# Editing an antibody Fv against a plasmid stabilization protein

A proline stands out in this site, sitting where the target's opening strand has just turned into a helix. The target is a plasmid stabilization protein from Phyllobacteriaceae, and the binder is an antibody Fv. Every structure and binding outcome here came from a model, and none was measured.

Target sequence: MLVVTPRAARDLDDIHSYIAHDDPSAANDVMRRLVKALKMIAERPAIGRQGATGARRHEWSVPGLPYLIPYRVEAERVIILRVFHTARLRPLDWS

Starting design: VH: EVQLVESGGNLVQPGGSLRLSCEVSGFPLIVRPMSWVRQAPGQGLEWLSIIHVDDNIYYAESVKDRFTISRPDSKNTLYLQMNSLRAEDTGTYFCARGELEDFFYIDVWGQGTTVTVSS VL: DIQMTQSPSSLSASVGDRVTITCQASQDISSNLNWYQQKPGKAPKLLIYGASTLHTGVSSKFSGSGSGTHFTLTISSLQPEDIATYYCQQGSYSTVSFGGGTKVEIK

A model of the two together, with the target as the first chain:
């Protein structure tokens, strides 16, 4: 099952609001593409890189968009921790 | 600002159907779990259904097989299709935005739309 | 399904009184209990989630406690604006249950 944490939901709200200020249609398109990525992570949680902080933490760089999605894998659920814009991140090897 | 505005409540005969709508603004609908909750006149709150971000859907036993929750990707609107309506379905129907981590809770409620099932 | 039993079903108290409302779950729900306030003719609003976490913008006169099967909501000093029905709620990925509600009035 897919779980979007309150922090990740706020990240998505902020991304939508930032883009929608200038282009509401583009904001909606980005949201649909991000949700598609979240669903894919939930179906295939092994696709993301394991993070440096533990075997249960992973991250996925969304193809074609400047976003990185850190997530945690549990026995029966995948937990989306954040949705980061890649311009605001340290080198990917720290995640 | 975040708003949930329900519509489609009406007077309907037993056995009839209604479709409720919840227009959402101020946040992207598809990134939140969404729920319907009803309240019969003078009674408590009754959960009806939830749709999750991964599109998994669950229903209360009392409405299973009669009610259908949906949210088409092309719209910022949550729907509740209600079929085979009964007198006990009379009440105010609330659209609800949820948060989920270890447990589900509702952080935003709509104002409600009233459904009356009567001959 | 998890049944939630609230008590009392109604109460009447004086302005300034400390009011305690209880909620019991039919099985262990850890701290997965939430509290809502519904004023007459209005939609409910979230007060407390996760048994004890105060929702943003909610007065600190409200507090929640408990875990397992027994939970309490406390109003530290009852005021006229607190006249409402209060509901507890448990929720998981697949099921949600509300308590029957506690109607709070002022003498």
């Amino acid at each position: 099952m897919l779980v979007v944490t309150p922090r990740a939901a706020r990240d998505l709200d902020d991304i939508h609001s930032y883009i929608a200020h200038d282009d509401p249609s583009a904001a909606n398109d980005v949201m649909r593409r991000l949700v598609k990525a979240l669903k894919m992570i939930a179906e295939r949680p092994a696709i993301g890189r394991q993070g440096a902080t533990g075997a249960r933490r992973h991250e996925w760089s969304v193809p074609g968009l400047p976003y990185l999605i850190p997530y945690r894998v549990e026995a029966e659920r995948v937990i989306i921790l954040r949705v980061f814009h890649t311009a605001r991140l340290r080198p990917l090897d720290w995640s | 600002e975040v708003q949930l505005v329900e519509s489609g409540g009406n007077l309907v005969q037993p056995g009839g159907s209604l479709r409720l709508s919840c227009e959402v603004s101020g946040f992207p609908l598809i990134v939140r779990p969404m729920s319907w909750v009803r309240q019969a006149p003078g009674q408590g709150l009754e959960w009806l259904s939830i749709i999750h971000v991964d599109d998994n859907i669950y229903y209360a036993e009392s409405v299973k097989d009669r009610f259908t929750i949906s949210r088409p990707d092309s719209k910022n609107t949550l729907y509740l299709q209600m079929n085979s309506l009964r007198a006990e379905d009379t009440g105010t129907y609330f659209c609800a935005r949820g948060e989920l981590e270890d447990f589900f809770y509702i952080d935003v409620w709509g104002q409600g739309t009233t459904v009356t099932v009567s001959s | 399904d998890i049944q939630m039993t609230q008590s009392p079903s109604s109460l009447s108290a004086s302005v300034g009184d400390r009011v305690t409302i209880t909620c019991q779950a039919s099985q262990d729900i850890s701290s997965n209990l939430n509290w809502y306030q519904q004023k007459p003719g209005k939609a409910p609003k979230l007060l407390i989630y996760g048994a004890s976490t105060l929702h943003t913008g909610v007065s600190s006169k409200f507090s929640g406690s408990g875990s397992g099967t027994h939970f309490t909501l406390t109003i530290s000093s009852l005021q006229p604006e607190d006249i409402a029905t209060y509901y507890c709620q448990q929720g998981s990925y697949s099921t949600v249950s509300f308590g029957g509600g506690t109607k709070v009035e002022i003498k």

Numbering runs sequentially along each chain. At the start, heavy CDR-H1 lay against the target's helices, CDR-H2 and light CDR-L3 met its opening strand, and CDR-H3 reached target Val3, Pro6 and Arg77. Each mutant was made from, and compared with, the best design so far.

## Heavy R32M/V53T

Predicted affinity was far lower with heavy R32M/V53T. Heavy Arg32 had packed on target Ala9 and formed a salt bridge with Asp13, while heavy Val53 rested on target Leu2 and Val4. The mutant could not be placed reliably, but methionine lacks the charge and threonine brings a hydroxyl to a greasy patch, so either could have hurt.

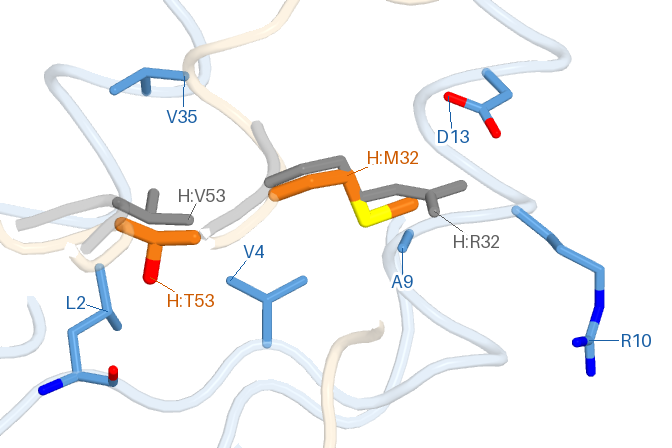
Heavy R32M/V53T laid onto the earlier pose near target Leu2, Val4, Ala9 and Asp13, with old side chains gray, new ones orange and target residues blue. The close-ups each come from a single predicted structure, whose polar contacts are dashed; only those that persist from model to model count as bonds in the text.

## Heavy D55N with light Y93F

This pair was expected to reduce affinity. Heavy Asp55 had formed a salt bridge with target Lys39, and light Tyr93 had leaned on target Met1. No dependable pose emerged. Neutralizing the aspartate was a plausible cost, though it could not be separated from losing the tyrosine hydroxyl.

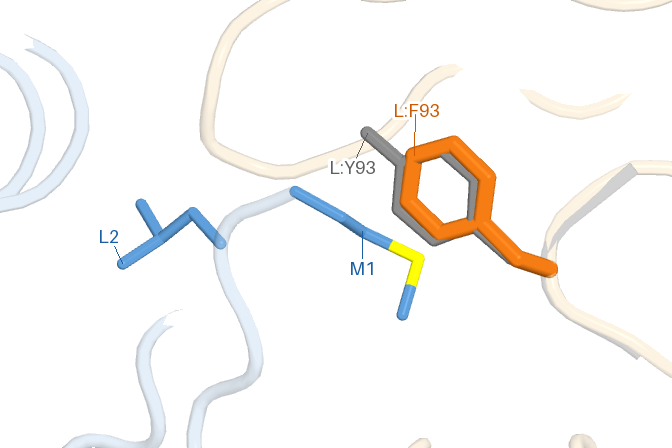
Light Y93F beside target Met1 and Leu2.

## Heavy V53Y/D55S

Heavy V53Y/D55S was expected to be a much weaker binder. Its binding mode was uncertain, but tyrosine may have been too large for valine's place on target Leu2 and Val4, and serine offered no charge to target Lys39.

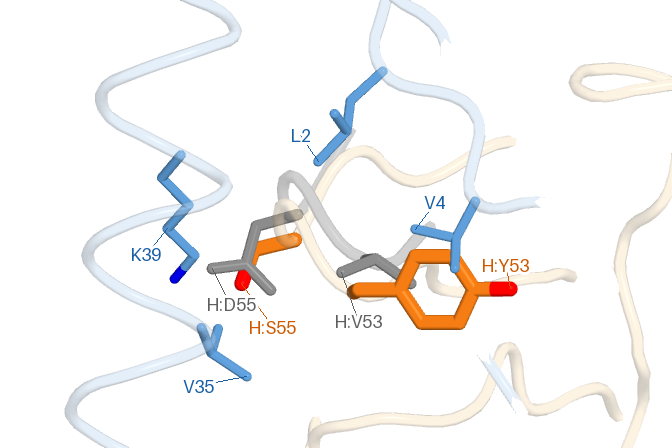
Heavy V53Y/D55S with target Leu2, Val4, Val35 and Lys39.

## Heavy R32L/Y105L

These two leucines were computed to be strongly unfavorable. Heavy Tyr105 had only grazed target Pro6, whereas heavy Arg32 had paired with target Asp13. Leucine cannot answer a carboxylate, which made position 32 the likelier culprit, although the new contacts were unresolved.

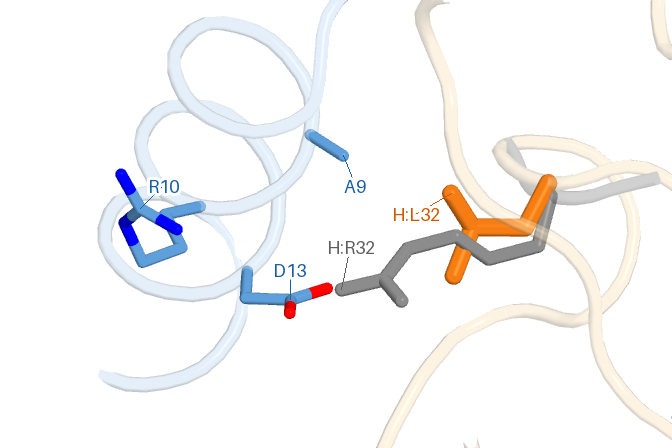
Heavy R32L laid onto the earlier pose, near target Ala9, Arg10 and Asp13.

## Heavy F27S/R32E

By the score, heavy F27S/R32E was far inferior, and the model settled on no clear pose. Glutamate would put a negative charge opposite target Asp13, probably turning attraction into repulsion. Heavy Phe27 had only brushed Asp13, but its ring may have supported CDR-H1 from within.

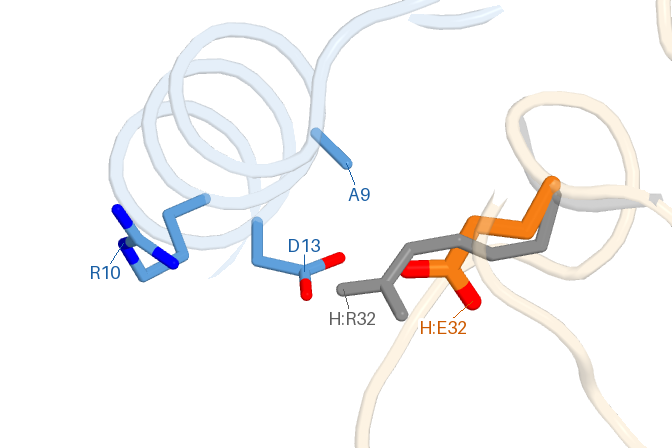
Heavy R32E with target Ala9, Arg10 and Asp13.

## Heavy P28R/D55N

Heavy P28R/D55N gave a much lower predicted affinity. Heavy Pro28 had nestled against target Asp13, His16 and Met31, a fit that a long, flexible arginine might not reproduce. The charge facing target Lys39 went too, and without a trustworthy pose neither edit could be singled out.

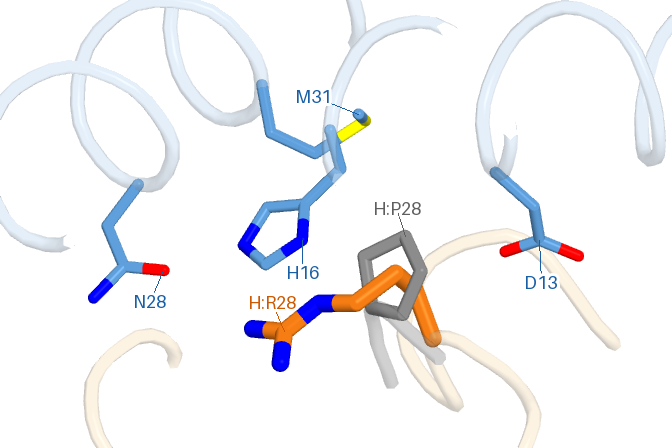
Heavy P28R among target Asp13, His16, Asn28 and Met31.

## Heavy D54T/L100Y

A weaker binder was expected from heavy D54T/L100Y. Heavy Asp54 had packed on target Leu2 and hydrogen-bonded to its backbone, and heavy Leu100 had packed on target Val3. The mutant's placement was doubtful. A branched threonine and a bulky tyrosine could each have spoiled the approach to this strand.

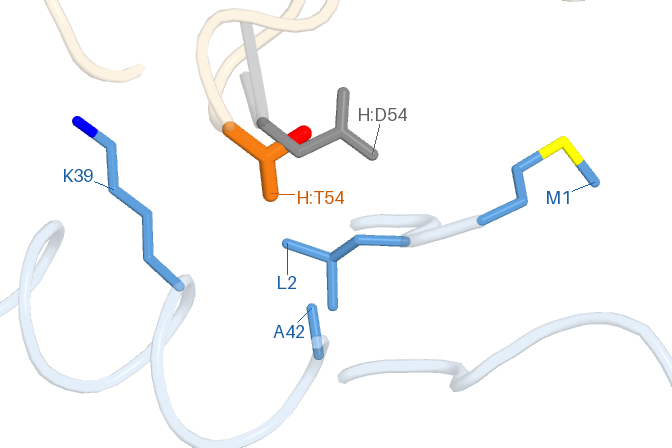
Heavy D54T near target Met1, Leu2, Lys39 and Ala42.

## Heavy D54Y/E99F

Heavy D54Y/E99F was computed to be unfavorable, even though it added contacts. Heavy Tyr54 kept touching target Leu2, reached Lys39, Ala42 and Glu43, and hydrogen-bonded to Glu43. Heavy Phe99 retained glutamate's contact with target Pro6 and added Ala9, while heavy Glu101 picked up target Val3. However, the hydrogen bond to the Leu2 backbone disappeared. That bond, or the two lost negative charges, may have been worth more than the extra packing.

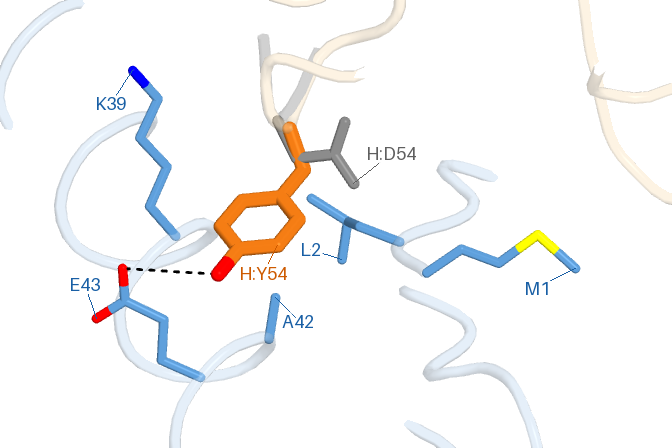
Heavy D54Y with target Leu2, Lys39, Ala42 and Glu43.

## Heavy P28N with light Y93V

Predicted affinity was lower for this combination, which had no well-defined pose. Asparagine lacks the rigid, nonpolar ring that heavy Pro28 had set against the target's helices, and valine may have been too short to reach target Met1 as light Tyr93 had.

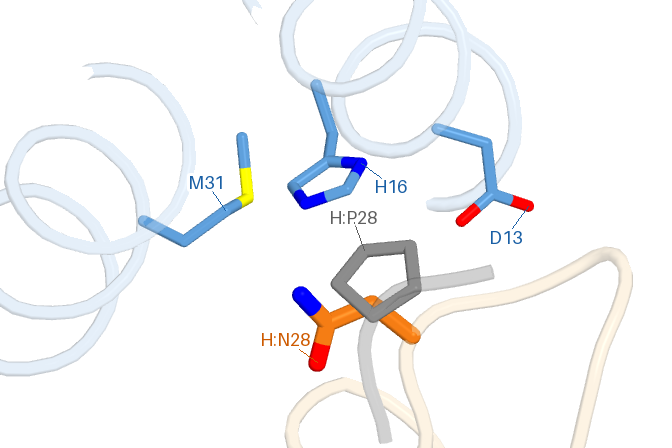
Heavy P28N beside target Asp13, His16 and Met31.

## Heavy R32N/V53A

Heavy R32N/V53A was expected to reduce affinity sharply. Asparagine is too short and neutral to replace the salt bridge to target Asp13, and alanine would cover less of target Leu2 and Val4. Both were inferences, since the complex could not be modelled with confidence. The starting design remained the best design so far.

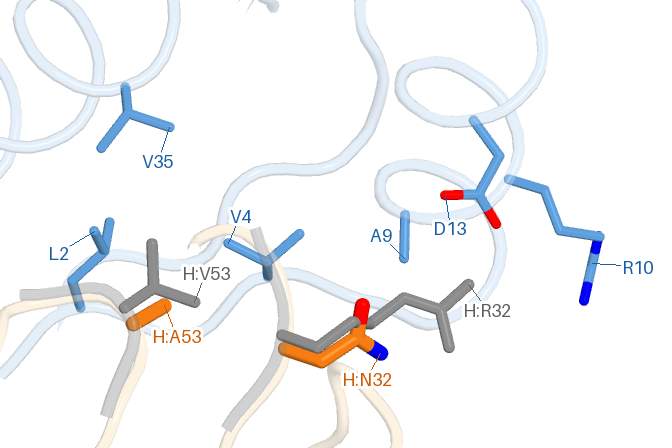
Heavy R32N/V53A laid onto the earlier pose, near target Leu2, Val4, Ala9 and Asp13.

## Heavy L100A/Y105W

Predicted affinity was far higher with heavy L100A/Y105W. Where heavy Leu100 had packed on target Val3, alanine lightly skimmed the stretch from Val3 to Pro6. Where heavy Tyr105 had grazed target Pro6, tryptophan packed against it. A broad aromatic face suits a proline ring, and the smaller residue at 100 may have let CDR-H3 settle closer. Neither edit was tested alone, and both were carried forward in the best design so far.

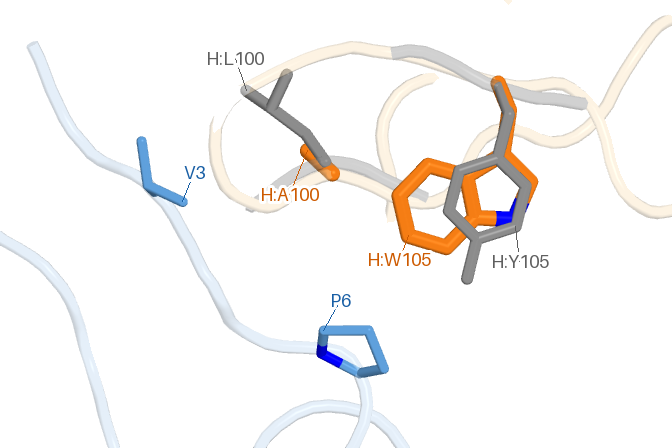
Heavy L100A/Y105W with target Val3 and Pro6.

## Heavy D55Y with light Y93H

This mutant was much inferior by the score and could not be positioned with any certainty. Tyrosine at heavy 55 gave up the charge that had paired with target Lys39. Histidine at light 93 offered target Met1 a smaller, more polar ring, probably a poorer match for its greasy side chain.

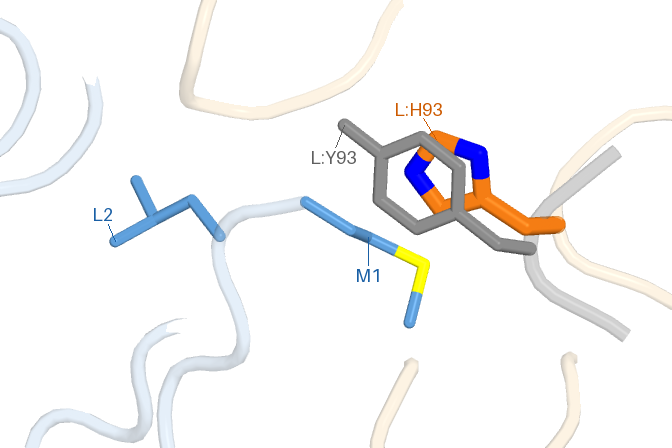
Light Y93H beside target Met1 and Leu2.

## Heavy R32Y/N56K

Heavy R32Y/N56K was expected to be a weaker binder. Heavy Tyr32 still packed on target Ala9, and it touched and hydrogen-bonded to Asp13, but a neutral hydroxyl seemed an incomplete substitute for the salt bridge. Heavy Asn56 had made no lasting contact, and lysine there only brushed target Met1, offering little in return.

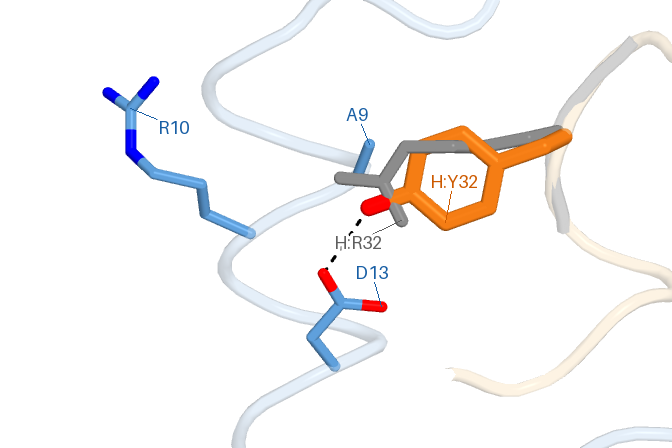
Heavy R32Y with target Ala9, Arg10 and Asp13.

## Heavy E101D with light Y93F

Together, these edits were expected to enhance affinity. Heavy Asp101 kept glutamate's packing on target Pro6 and its backbone hydrogen bond to Arg77. Light Phe93 extended tyrosine's contact with target Met1 to Val3 and Arg77. Heavy His52 also gained packing on Met1, and heavy Asp102 a backbone hydrogen bond to Arg77.

Dropping the hydroxyl may have let the ring sit deeper in this largely nonpolar spot, though the shorter acid could also have helped. Y93F had lost earlier alongside heavy D55N, so its partner edit or background apparently mattered. This mutant became the best design so far.

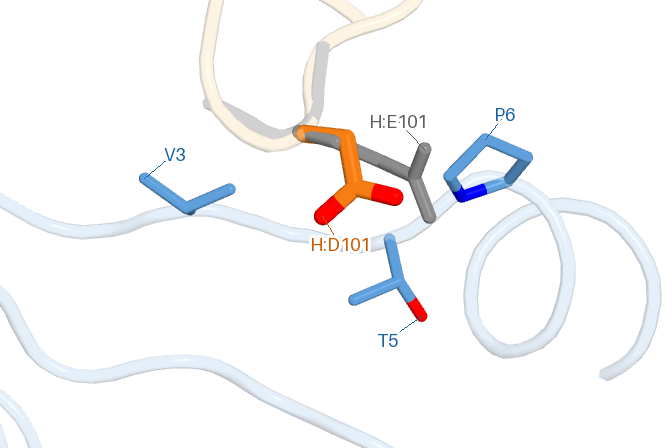
Heavy E101D near target Val3, Thr5 and Pro6.

## Heavy E99L with light F93Y

The pair was computed to be highly unfavorable. Heavy Leu99 packed on target Pro6 just as glutamate had, but light Tyr93 touched only target Met1, losing Val3 and Arg77. Also lost were heavy His52 on target Met1, heavy framework Asp73 on target Arg32, and the backbone bond from heavy Asp102 to target Arg77. This reversal supported a role for phenylalanine, although removing the charge at heavy 99 may have contributed.

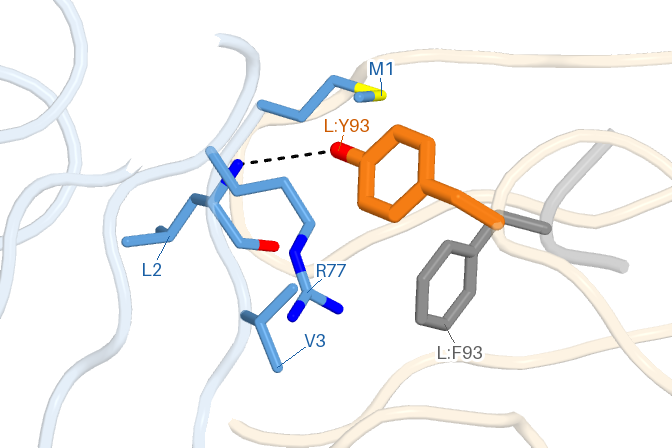
Light F93Y with target Met1, Leu2, Val3 and Arg77.

## The final design and what this target wants

The best design overall carried heavy L100A/E101D/Y105W and light Y93F. Its predicted affinity was far higher than that of the start, and its interface was modelled with confidence.

Final design: VH: EVQLVESGGNLVQPGGSLRLSCEVSGFPLIVRPMSWVRQAPGQGLEWLSIIHVDDNIYYAESVKDRFTISRPDSKNTLYLQMNSLRAEDTGTYFCARGEADDFFWIDVWGQGTTVTVSS VL: DIQMTQSPSSLSASVGDRVTITCQASQDISSNLNWYQQKPGKAPKLLIYGASTLHTGVSSKFSGSGSGTHFTLTISSLQPEDIATYYCQQGSFSTVSFGGGTKVEIK

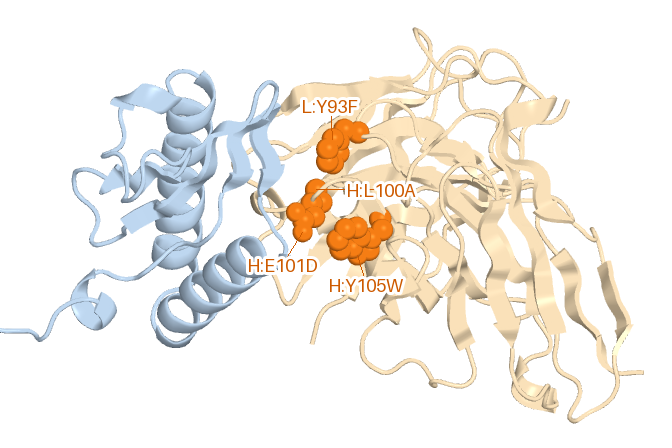
The final complex, with the target pale blue, the binder pale orange and side chains that differ from the start as orange spheres.

The predictions favored keeping two charge pairs: heavy Arg32 with target Asp13, and heavy Asp55 with target Lys39. Every mutant that replaced either fared worse, though always with a second edit present. They also favored compact residues on the target's helices and strand, namely heavy Pro28 and Val53, with heavy Asp54 bonding to the Leu2 backbone. Heavy Ile30 and Val31 added nonpolar packing on the helices but were never varied.

The predicted gains came around target Met1, Val3, Pro6 and Arg77. There the preferred pairings were a small residue at heavy 100 with tryptophan at 105, and aspartate at heavy 101 with phenylalanine at light 93. The models argued against neutralizing or reversing the paired charges, adding bulk at heavy 53 or 54, making heavy Glu99 hydrophobic, or assuming that more contacts mean a better design.